Designing a helical minibinder against a minor capsid protein

The site on this minor capsid protein posed a problem of mixed chemistry. A binder had to cover aliphatic and aromatic side chains spread over helix, strands and loops, while accommodating the positive charges among them.

Target sequence (possibly a single domain of the protein): MESKIRHQYDALLALQPVGTAAVTADGSSVNAVDIYRIANGRGDVAGRYGIGSFDIVFYFKAATTGGATPETYTINVVTTDAAGANPVVQETFTVESNMIGDPYVLAFHPASLKLKDADAAKVKLTIDVAGTAPSLDFYAFVAPHSHQ

Starting binder sequence: HSSDDGYSEGERIYLLQMITIPGYVKLEEEKGVTAEEFQQYLEYALDNVDTLEELRDYFERLAQ

Here is the predicted structure of the unmutated complex.
């Protein structure tokens, strides 16, 4: 059996699409993702939450180091309302050298997000950089939580 | 409505990205493929392949 792969790609939930240029200054991810579009229909779409659990998957391709003032890279996972306003930080981490070259996965449950941000409707990233010549080359996407 | 390859819609999204990202990284590292060139390869693949397996094979052939 075959299926056209284009529609699956167009449904892609990329926060930082593959091939996006390295981040060299403080900023936001290329995209924000509507958390209600992540639901895959399994068990968790019935009842009071309306969306299922999901992962944010990061692939850290490269991070510049070795500057006179050491470079640092902080990723914040941020929810906003449907208009993209009223940001609330859900998770924060620093990119470490052992994350380069391997997928890094954070899992989220909508109820936990809404506990901190009752109006949560979208998720995005903010990236804080520091040091002499920061450059963080990474891609990130949202996917339904899976045990594959 | 969904493909009957045994994956949900969301699982196919995940697998598609886990093929595309490593595919780009390998092509960039081994062949010097730029992000712009990769985007052209990807657009061609999205219009011409029908399955995740075909997509993986496509990127593997490009990388040799």
């Amino acid at each position: 059996m075959e299926s056209k792969i284009r529609h699956q790609y167009d449904a892609l939930l990329a926060l930082q699409p593959v091939g996006t240029a390295a981040v060299t200054a403080d900023g936001s991810s290329v995209n924000a993702v509507d958390i209600y579009r992540i639901a895959n229909g399994r068990g968790d779409v019935a009842g009071r939450y309306g969306i299922g659990s999901f992962d944010i998957v990061f692939y850290f391709k490269a991070a510049t180091t070795g500057g006179a003032t050491p470079e640092t890279y902080t990723i914040n996972v941020v929810t906003t309302d449907a208009a993209g306003a009223n940001p609330v930080v859900q998770e924060t981490f620093t990119v470490e050298s052992n994350m380069i070259g391997d997928p890094y996965v954070l899992a989220f449950h909508p109820a936990s997000l809404k506990l901190k941000d009752a109006d949560a409707a979208k998720v995005k990233l903010t990236i804080d950089v520091a040091g002499t010549a920061p450059s963080l080359d990474f891609y990130a996407f949202v996917a339904p939580h899976s045990h594959q | 409505h969904s493909s009957d390859d045994g994956y949900s819609e969301g699982e196919r999204i995940y697998l598609l990205q886990m093929i595309t990202i490593p595919g780009y990284v390998k092509l960039e590292e081994e062949k010097g493929v730029t992000a712009e060139e990769f985007q052209q390869y990807l657009e061609y693949a999205l219009d011409n392949v029908d399955t995740l397996e075909e997509l993986r094979d496509y990127f593997e052939r490009l990388a040799q």

All structures and outcomes here were computed, so every verdict on binding is a prediction from a modeled interface rather than a measurement.

The starting design had three helices. The first lay against the target's helical segment and strands, the second met the target's Arg6, Tyr9, Val18 and Gly19, and the third reached its Ile5. Each mutant was made from the template, meaning the best design up to that point, and compared with it. Changes always refer to the binder.

The predicted effect of Glu28 to Arg, Glu43 to Gly and Leu52 to Glu was strongly unfavorable. The mutant had no reliable bound model. In the template, Glu28 and Glu43 formed salt bridges with the target's Lys61 and Arg6, while Leu52 only grazed its Ile5. Reversing one charge and removing the other plausibly cost both pairings.

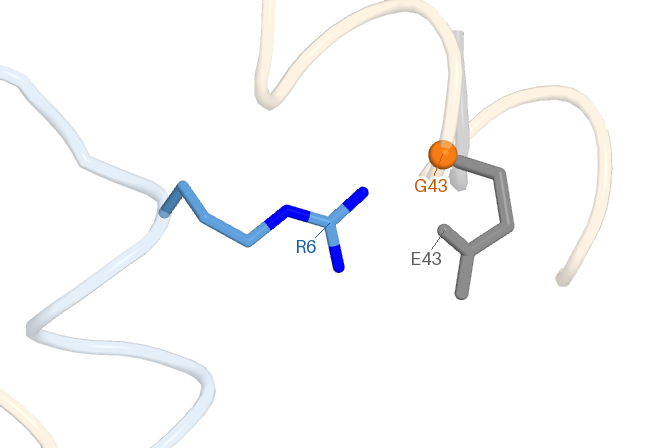
Glu43 to Gly near the target's Arg6, with the mutant laid onto the template's pose, the old side chain in gray, the new residue in orange and the target's residues in blue. In every panel, a dashed line is a polar contact in that particular model; only those that persist from model to model count as bonds in the text.

Against the template, Tyr14 to Trp, Tyr24 to Trp and Ala45 to Trp were predicted to give a much poorer binder. Tyr14 had rested on the target's Val57, Phe141 and Ala143, Tyr24 on its Val18, Gly19 and Tyr139, and Ala45 lightly on its Ile5. No convincing complex emerged, perhaps because the indole rings needed more room than these sites offered.

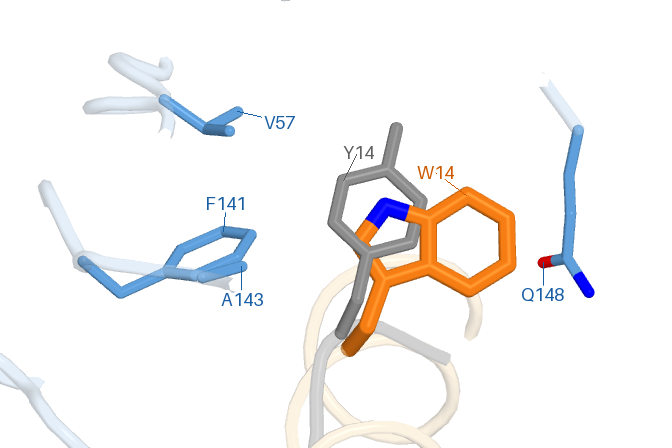
Tyr14 to Trp, overlaid on the template's pose, with the target's Val57, Phe141, Ala143 and Gln148.

Glu9 to Asn, Glu11 to Asp and Gln17 to Leu made a far weaker predicted binder of the target. Its placement was uncertain. The glutamates had been peripheral, whereas Gln17 had packed against the target's Leu12 and Phe141. Leucine might seem suited to such nonpolar neighbors, and the old contacts did not explain the loss.

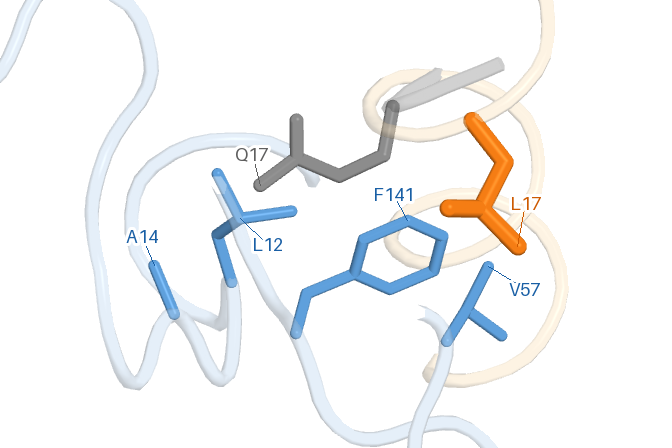
Gln17 to Leu, overlaid on the template's pose, with the target's Leu12, Ala14, Val57 and Phe141.

The computed effect of Tyr24 to Ile, Leu42 to Phe and Glu54 to Lys was sharply unfavorable. No trustworthy binding mode was found. Isoleucine lacked the flat ring that Tyr24 had laid over the target's Val18 and Gly19, and phenylalanine added bulk where Leu42 had met the target's Tyr9. Either could have spoiled the fit. Glu54 had made no lasting contact.

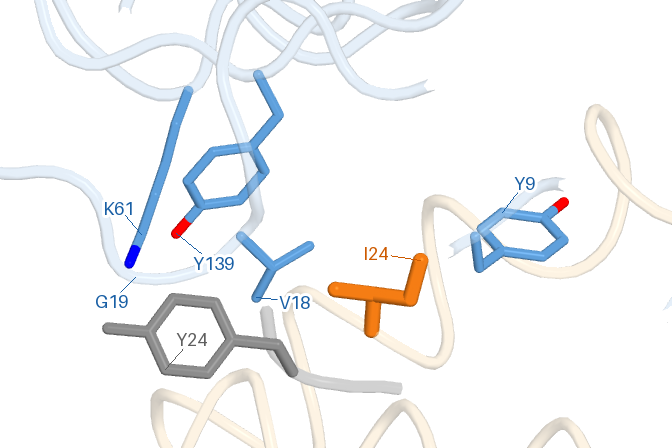
Tyr24 to Ile with the target's Tyr9, Val18, Gly19, Lys61 and Tyr139.

Compared with the template, Glu9 to Gln, Phe38 to Ile and Asp50 to Trp were expected to leave a much poorer binder. The model settled on no dependable complex. Phe38, in the second helix, had covered the target's Val18, which a shorter side chain might not reach. Asp50, in a loop, had skimmed the target's Ser3, Lys4 and Ile5, and Glu9 its His7.

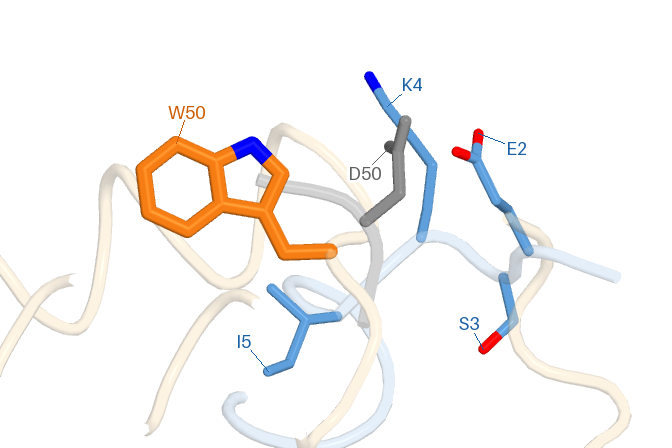
Asp50 to Trp, overlaid on the template's pose, with the target's Glu2, Ser3, Lys4 and Ile5.

Tyr7 to Phe, Glu9 to Gln and Gly10 to Glu gave a roughly equivalent predicted binder, and the template was retained. Position 7 stayed clear of the target, and the light contact at position 9 moved from the target's His7 to Gln8. Glu10 packed against the target's Pro144, which glycine had only brushed, without a net gain. Gln9 was tolerated here, casting suspicion on its companions in the previous mutant.

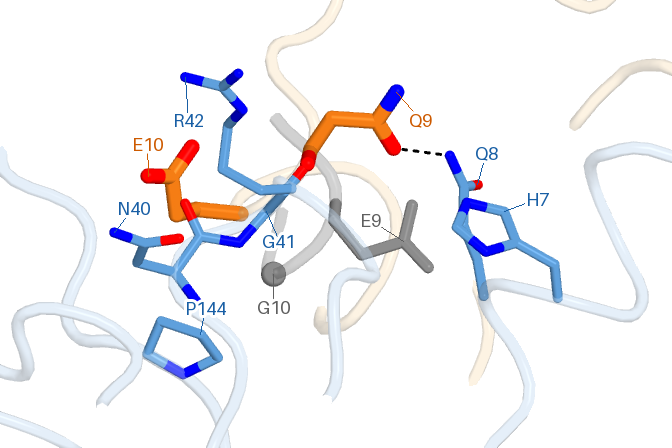
Gly10 to Glu and Glu9 to Gln, with target residues including His7, Gln8 and Pro144.

For Ile13 to Phe, Tyr14 to Phe and Glu28 to Lys, the predicted effect on binding was strongly unfavorable. The complex could not be modeled with confidence. Lys28 put a positive charge where glutamate had paired with the target's Lys61, and Phe13 brought a ring to where isoleucine had met the target's small Ala11. Both seemed more disruptive than losing the hydroxyl at position 14.

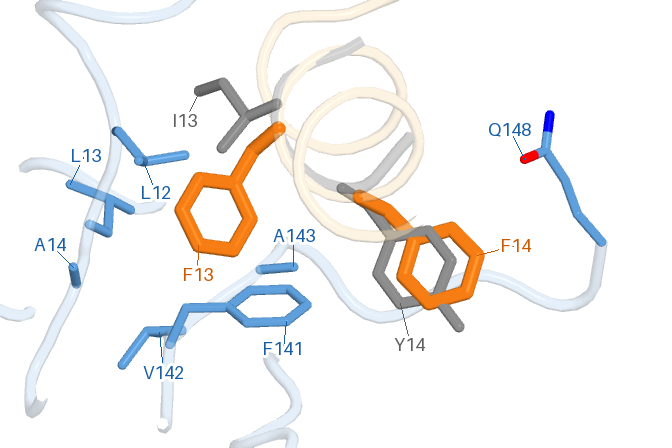
Ile13 to Phe and Tyr14 to Phe, overlaid on the template's pose, with target residues including Leu12, Phe141 and Ala143.

Leu15 to Trp, Ala45 to Val and Glu54 to Lys were predicted to leave the binder much poorer than the template. It had no credible position on the target. Of the original residues, only Ala45 had even a faint regular contact, with the target's Ile5, so the interface offered little explanation. The binder's own fold may have been disturbed.

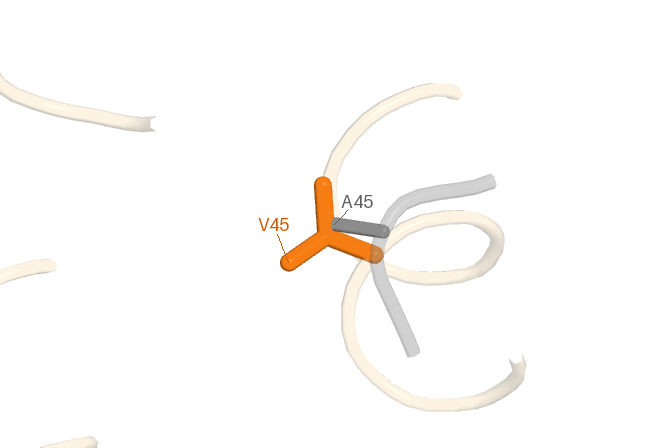
Ala45 to Val, overlaid on the template's pose, with no target residue near enough to draw.

Relative to the template, Arg12 to Lys, Ile13 to Tyr and Leu46 to Asp made a far worse binder in the model. No reliable complex formed. Leu46 had sat against the target's Ile5, Arg6 and Tyr9, where a short carboxylate would probably be costly to bury. Tyr13 again set a ring where isoleucine had met the target's Ala11, while lysine kept the charge of Arg12, which had leaned on the target's Gln8.

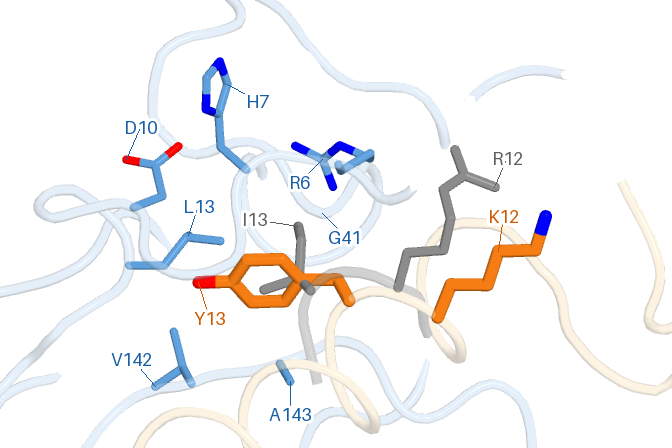
Ile13 to Tyr and Arg12 to Lys, overlaid on the template's pose, with target residues including His7, Asp10, Leu13 and Ala143.

The predicted effect of Tyr14 to Phe, Pro22 to Arg and Leu55 to Ala was strongly favorable. All three were carried into the new template. Phe14 kept the target's Val57 and Phe141 but left Ala143, which the binder's Ile13 picked up. Arg22 grazed the target's Pro103, where proline had made no regular contact. Ala55 gave up the target's Ile5, and the backbone of the binder's Val49 gained a hydrogen bond to the target's Ser3.

Proline lacks the amide hydrogen that a helix needs, so replacing it may have steadied the first helix, though no change was tested alone. Phe14 had also appeared in a mutant predicted to be much worse, showing how much a change's companions could matter.

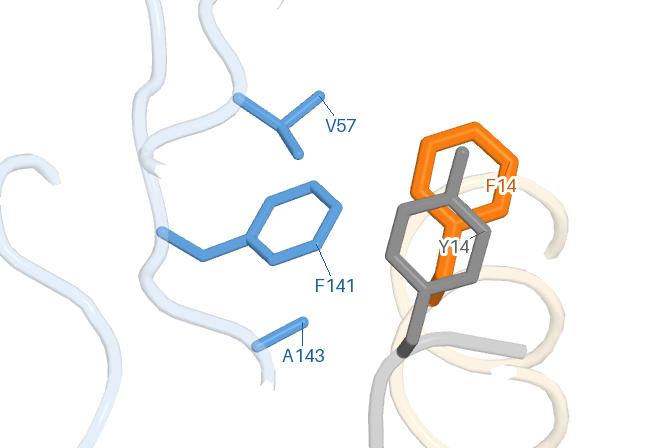
Tyr14 to Phe with the target's Val57, Phe141 and Ala143.

Against this template, Met18 to Val, Leu42 to Trp and Leu46 to Glu were predicted to yield a much poorer binder. Its bound position was unresolved. Met18 had spanned the target's Tyr59, Pro103 and Phe141, probably too long a reach for valine. Trp42 could have crowded the target's Tyr9, and Glu46 put a charge where leucine had covered that ring and the target's Ile5.

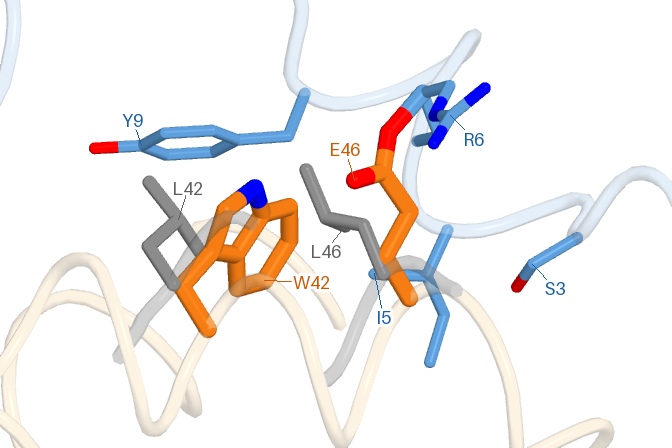
Leu46 to Glu and Leu42 to Trp with the target's Ser3, Ile5, Arg6 and Tyr9.

Glu9 to His, Arg12 to Lys and Leu52 to Val produced a binder of about equal predicted strength, and they were not kept. His9 packed against the target's Gln8, which glutamate had only skimmed, and Lys12 preserved arginine's contact with the same residue. Val52 grazed the target's Ile5 as leucine had. The binder's Leu16 lost the target's Tyr9, possibly offsetting any gain.

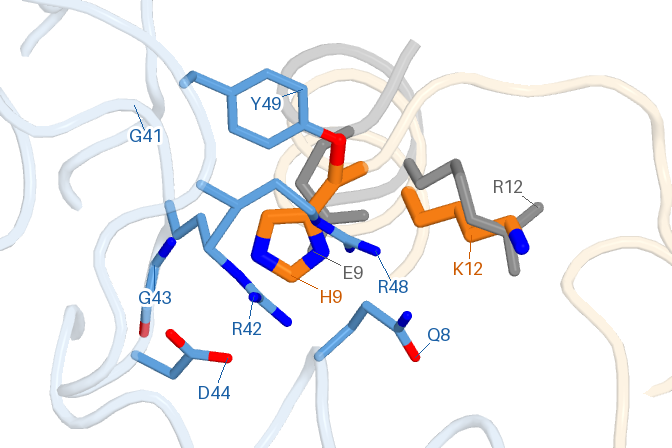
Glu9 to His and Arg12 to Lys, with target residues including Gln8, Gly41 and Arg42.

The computed effect of Phe14 to Val, Leu16 to Ala and Leu46 to His was unfavorable. Val14 still met the target's Val57 and Phe141. Both leucines had packed on the target's Ile5 and Tyr9, however, and their replacements lost Ile5 and only brushed Tyr9. Position 46 also lost its backbone hydrogen bond to the target's Ser3. Elsewhere, the binder's Arg12, Phe38 and Glu43 let go of the target's Gln8, Val18 and Arg6, respectively, suggesting that the leucines had braced a wider area.

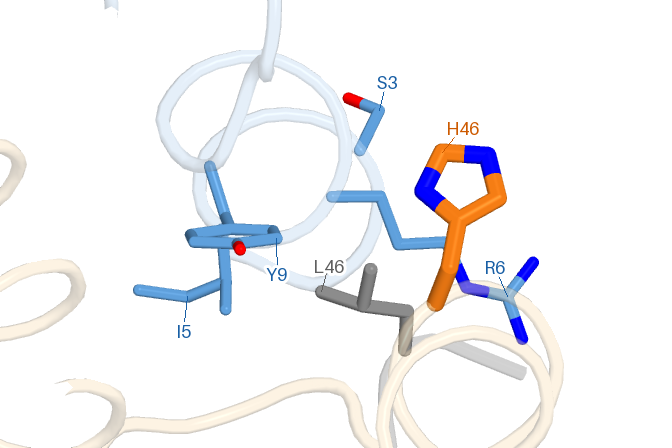
Leu46 to His with the target's Ser3, Ile5, Arg6 and Tyr9.

Ile13 to Leu, Thr20 to Leu and Val25 to Asn were expected to leave a far poorer binder than the template. No convincing arrangement was found. Ile13 had fitted among the target's Gln8, Leu13, Ala143 and Pro144, with Thr20 against its Tyr9 and Val25 against its Lys61. All three original residues branch at the beta carbon and none of the replacements did, so shape may have mattered.

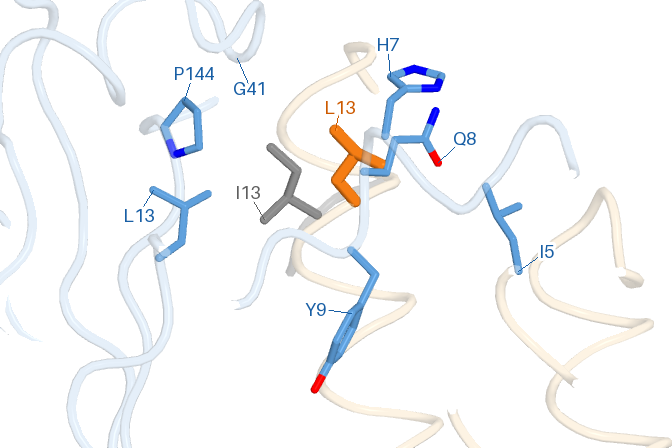
Ile13 to Leu, overlaid on the template's pose, with target residues including Gln8, Leu13 and Pro144.

Relative to the template, Gln17 to Gly, Thr20 to Ile and Asp50 to Asn made a better predicted binder. This mutant became the template. Ile20 kept threonine's contact with the target's Tyr9 and added Val18, plausibly because it retained the branching while replacing a hydroxyl with more hydrocarbon. Gly17 only grazed the target's Leu12 and Phe141, where glutamine had packed on Tyr9 and Phe141, and Asn50 stayed peripheral. The predicted gain came even though the binder's Phe14 lost the target's Phe141 and its Leu16 lost the target's Ile5.

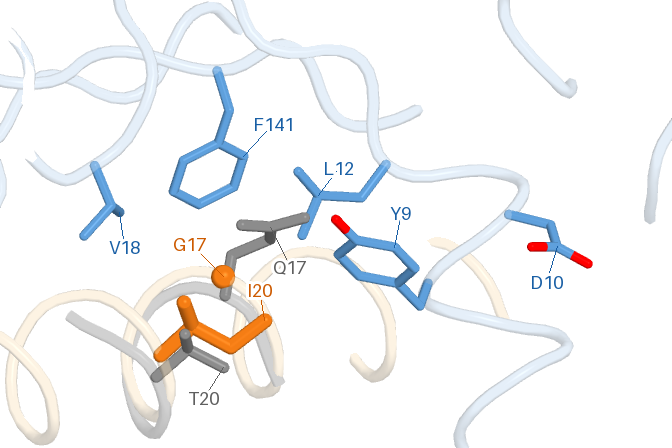
Gln17 to Gly and Thr20 to Ile with the target's Tyr9, Asp10, Leu12, Val18 and Phe141.

For Ser3 to Val, Val25 to Ala and Phe38 to Tyr, the predicted effect was strongly unfavorable. The contacts did not account for it. Position 3 stayed off the interface, Ala25 still met the target's Lys61, Tyr38 still met its Val18, and the binder's Leu16 regained the target's Ile5. Thinner packing at position 25 or a poorly placed hydroxyl at 38 remained possibilities.

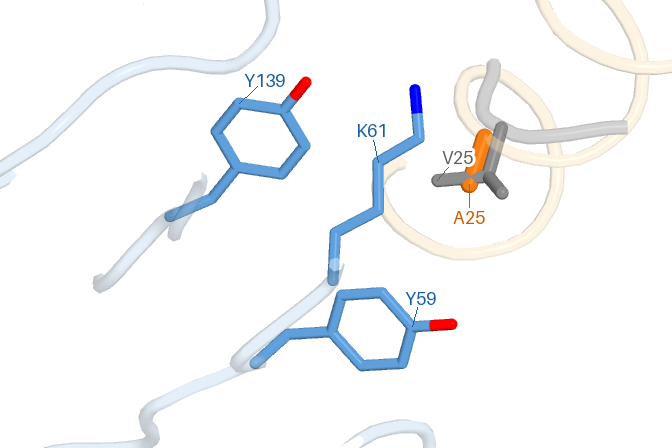
Val25 to Ala with the target's Tyr59, Lys61 and Tyr139.

Against the template, Asp5 to Ser, Gly6 to His and Ala35 to Pro were predicted to give a better binder. The changes were kept. Positions 5 and 6, in a loop, had no lasting target contact before or after, and Pro35 lay on the target's Gly19 just as alanine had. The contacts left the gain unexplained, although proline can stiffen the start of a helix.

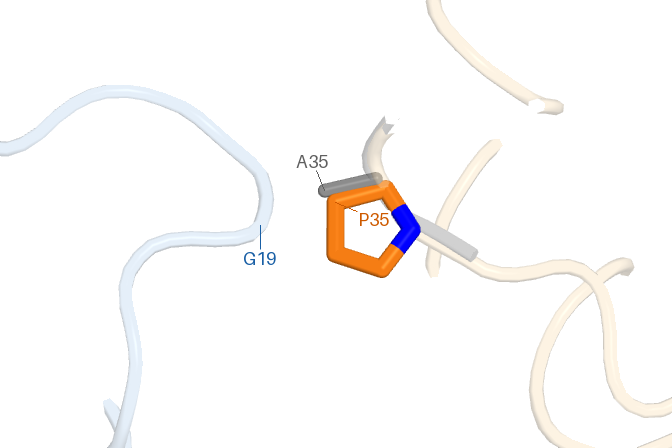
Ala35 to Pro with the target's Gly19.

That mutant was the best design overall, with a confidently modeled interface and far better predicted binding than the start. It carried Ser5, His6, Phe14, Gly17, Ile20, Arg22, Pro35, Asn50 and Ala55.

Final binder sequence: HSSDSHYSEGERIFLLGMIIIRGYVKLEEEKGVTPEEFQQYLEYALDNVNTLEEARDYFERLAQ

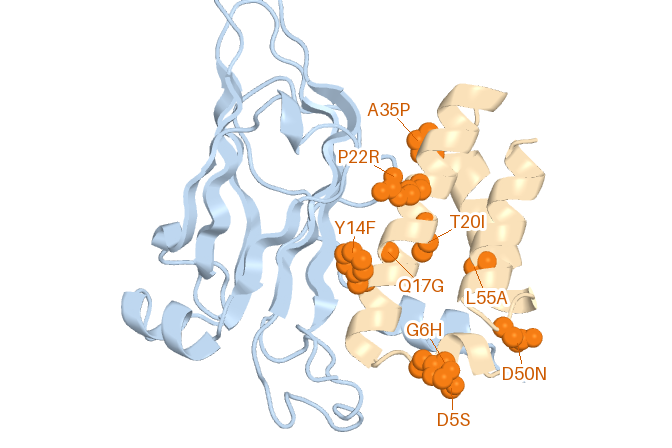
The whole final complex, with the target in pale blue, the binder in pale orange and side chains that differ from the start as orange spheres.

The predictions favored a closely fitted nonpolar face, although grouped changes made each preference an inference. On the binder's first helix, this meant Ile13 against the target's Ala11, Ala143 and Pro144, Phe14 against its Val57, the long Met18 and branched Ile21 over its Tyr59 and Phe141, and Val25 beside its Lys61. The binder's Leu16, Ile20, Leu42 and Leu46 supplied aliphatic cover for the target's Tyr9, while the rings of its Tyr24 and Phe38 covered the target's Val18. The binder's Val49 met the target's Ile5 and hydrogen-bonded through its backbone to Ser3.

Around that face, the predictions favored acids at binder positions 28, 43 and 47, paired with the target's Lys61 and Arg6. They accepted glycine at 17, alanine at 55 and some variation at 9 and 12. They argued against a positive charge at 28, charged or polar residues at 46, rings at 13 or 42, proline within the first helix, and tryptophan in the places where it was tried.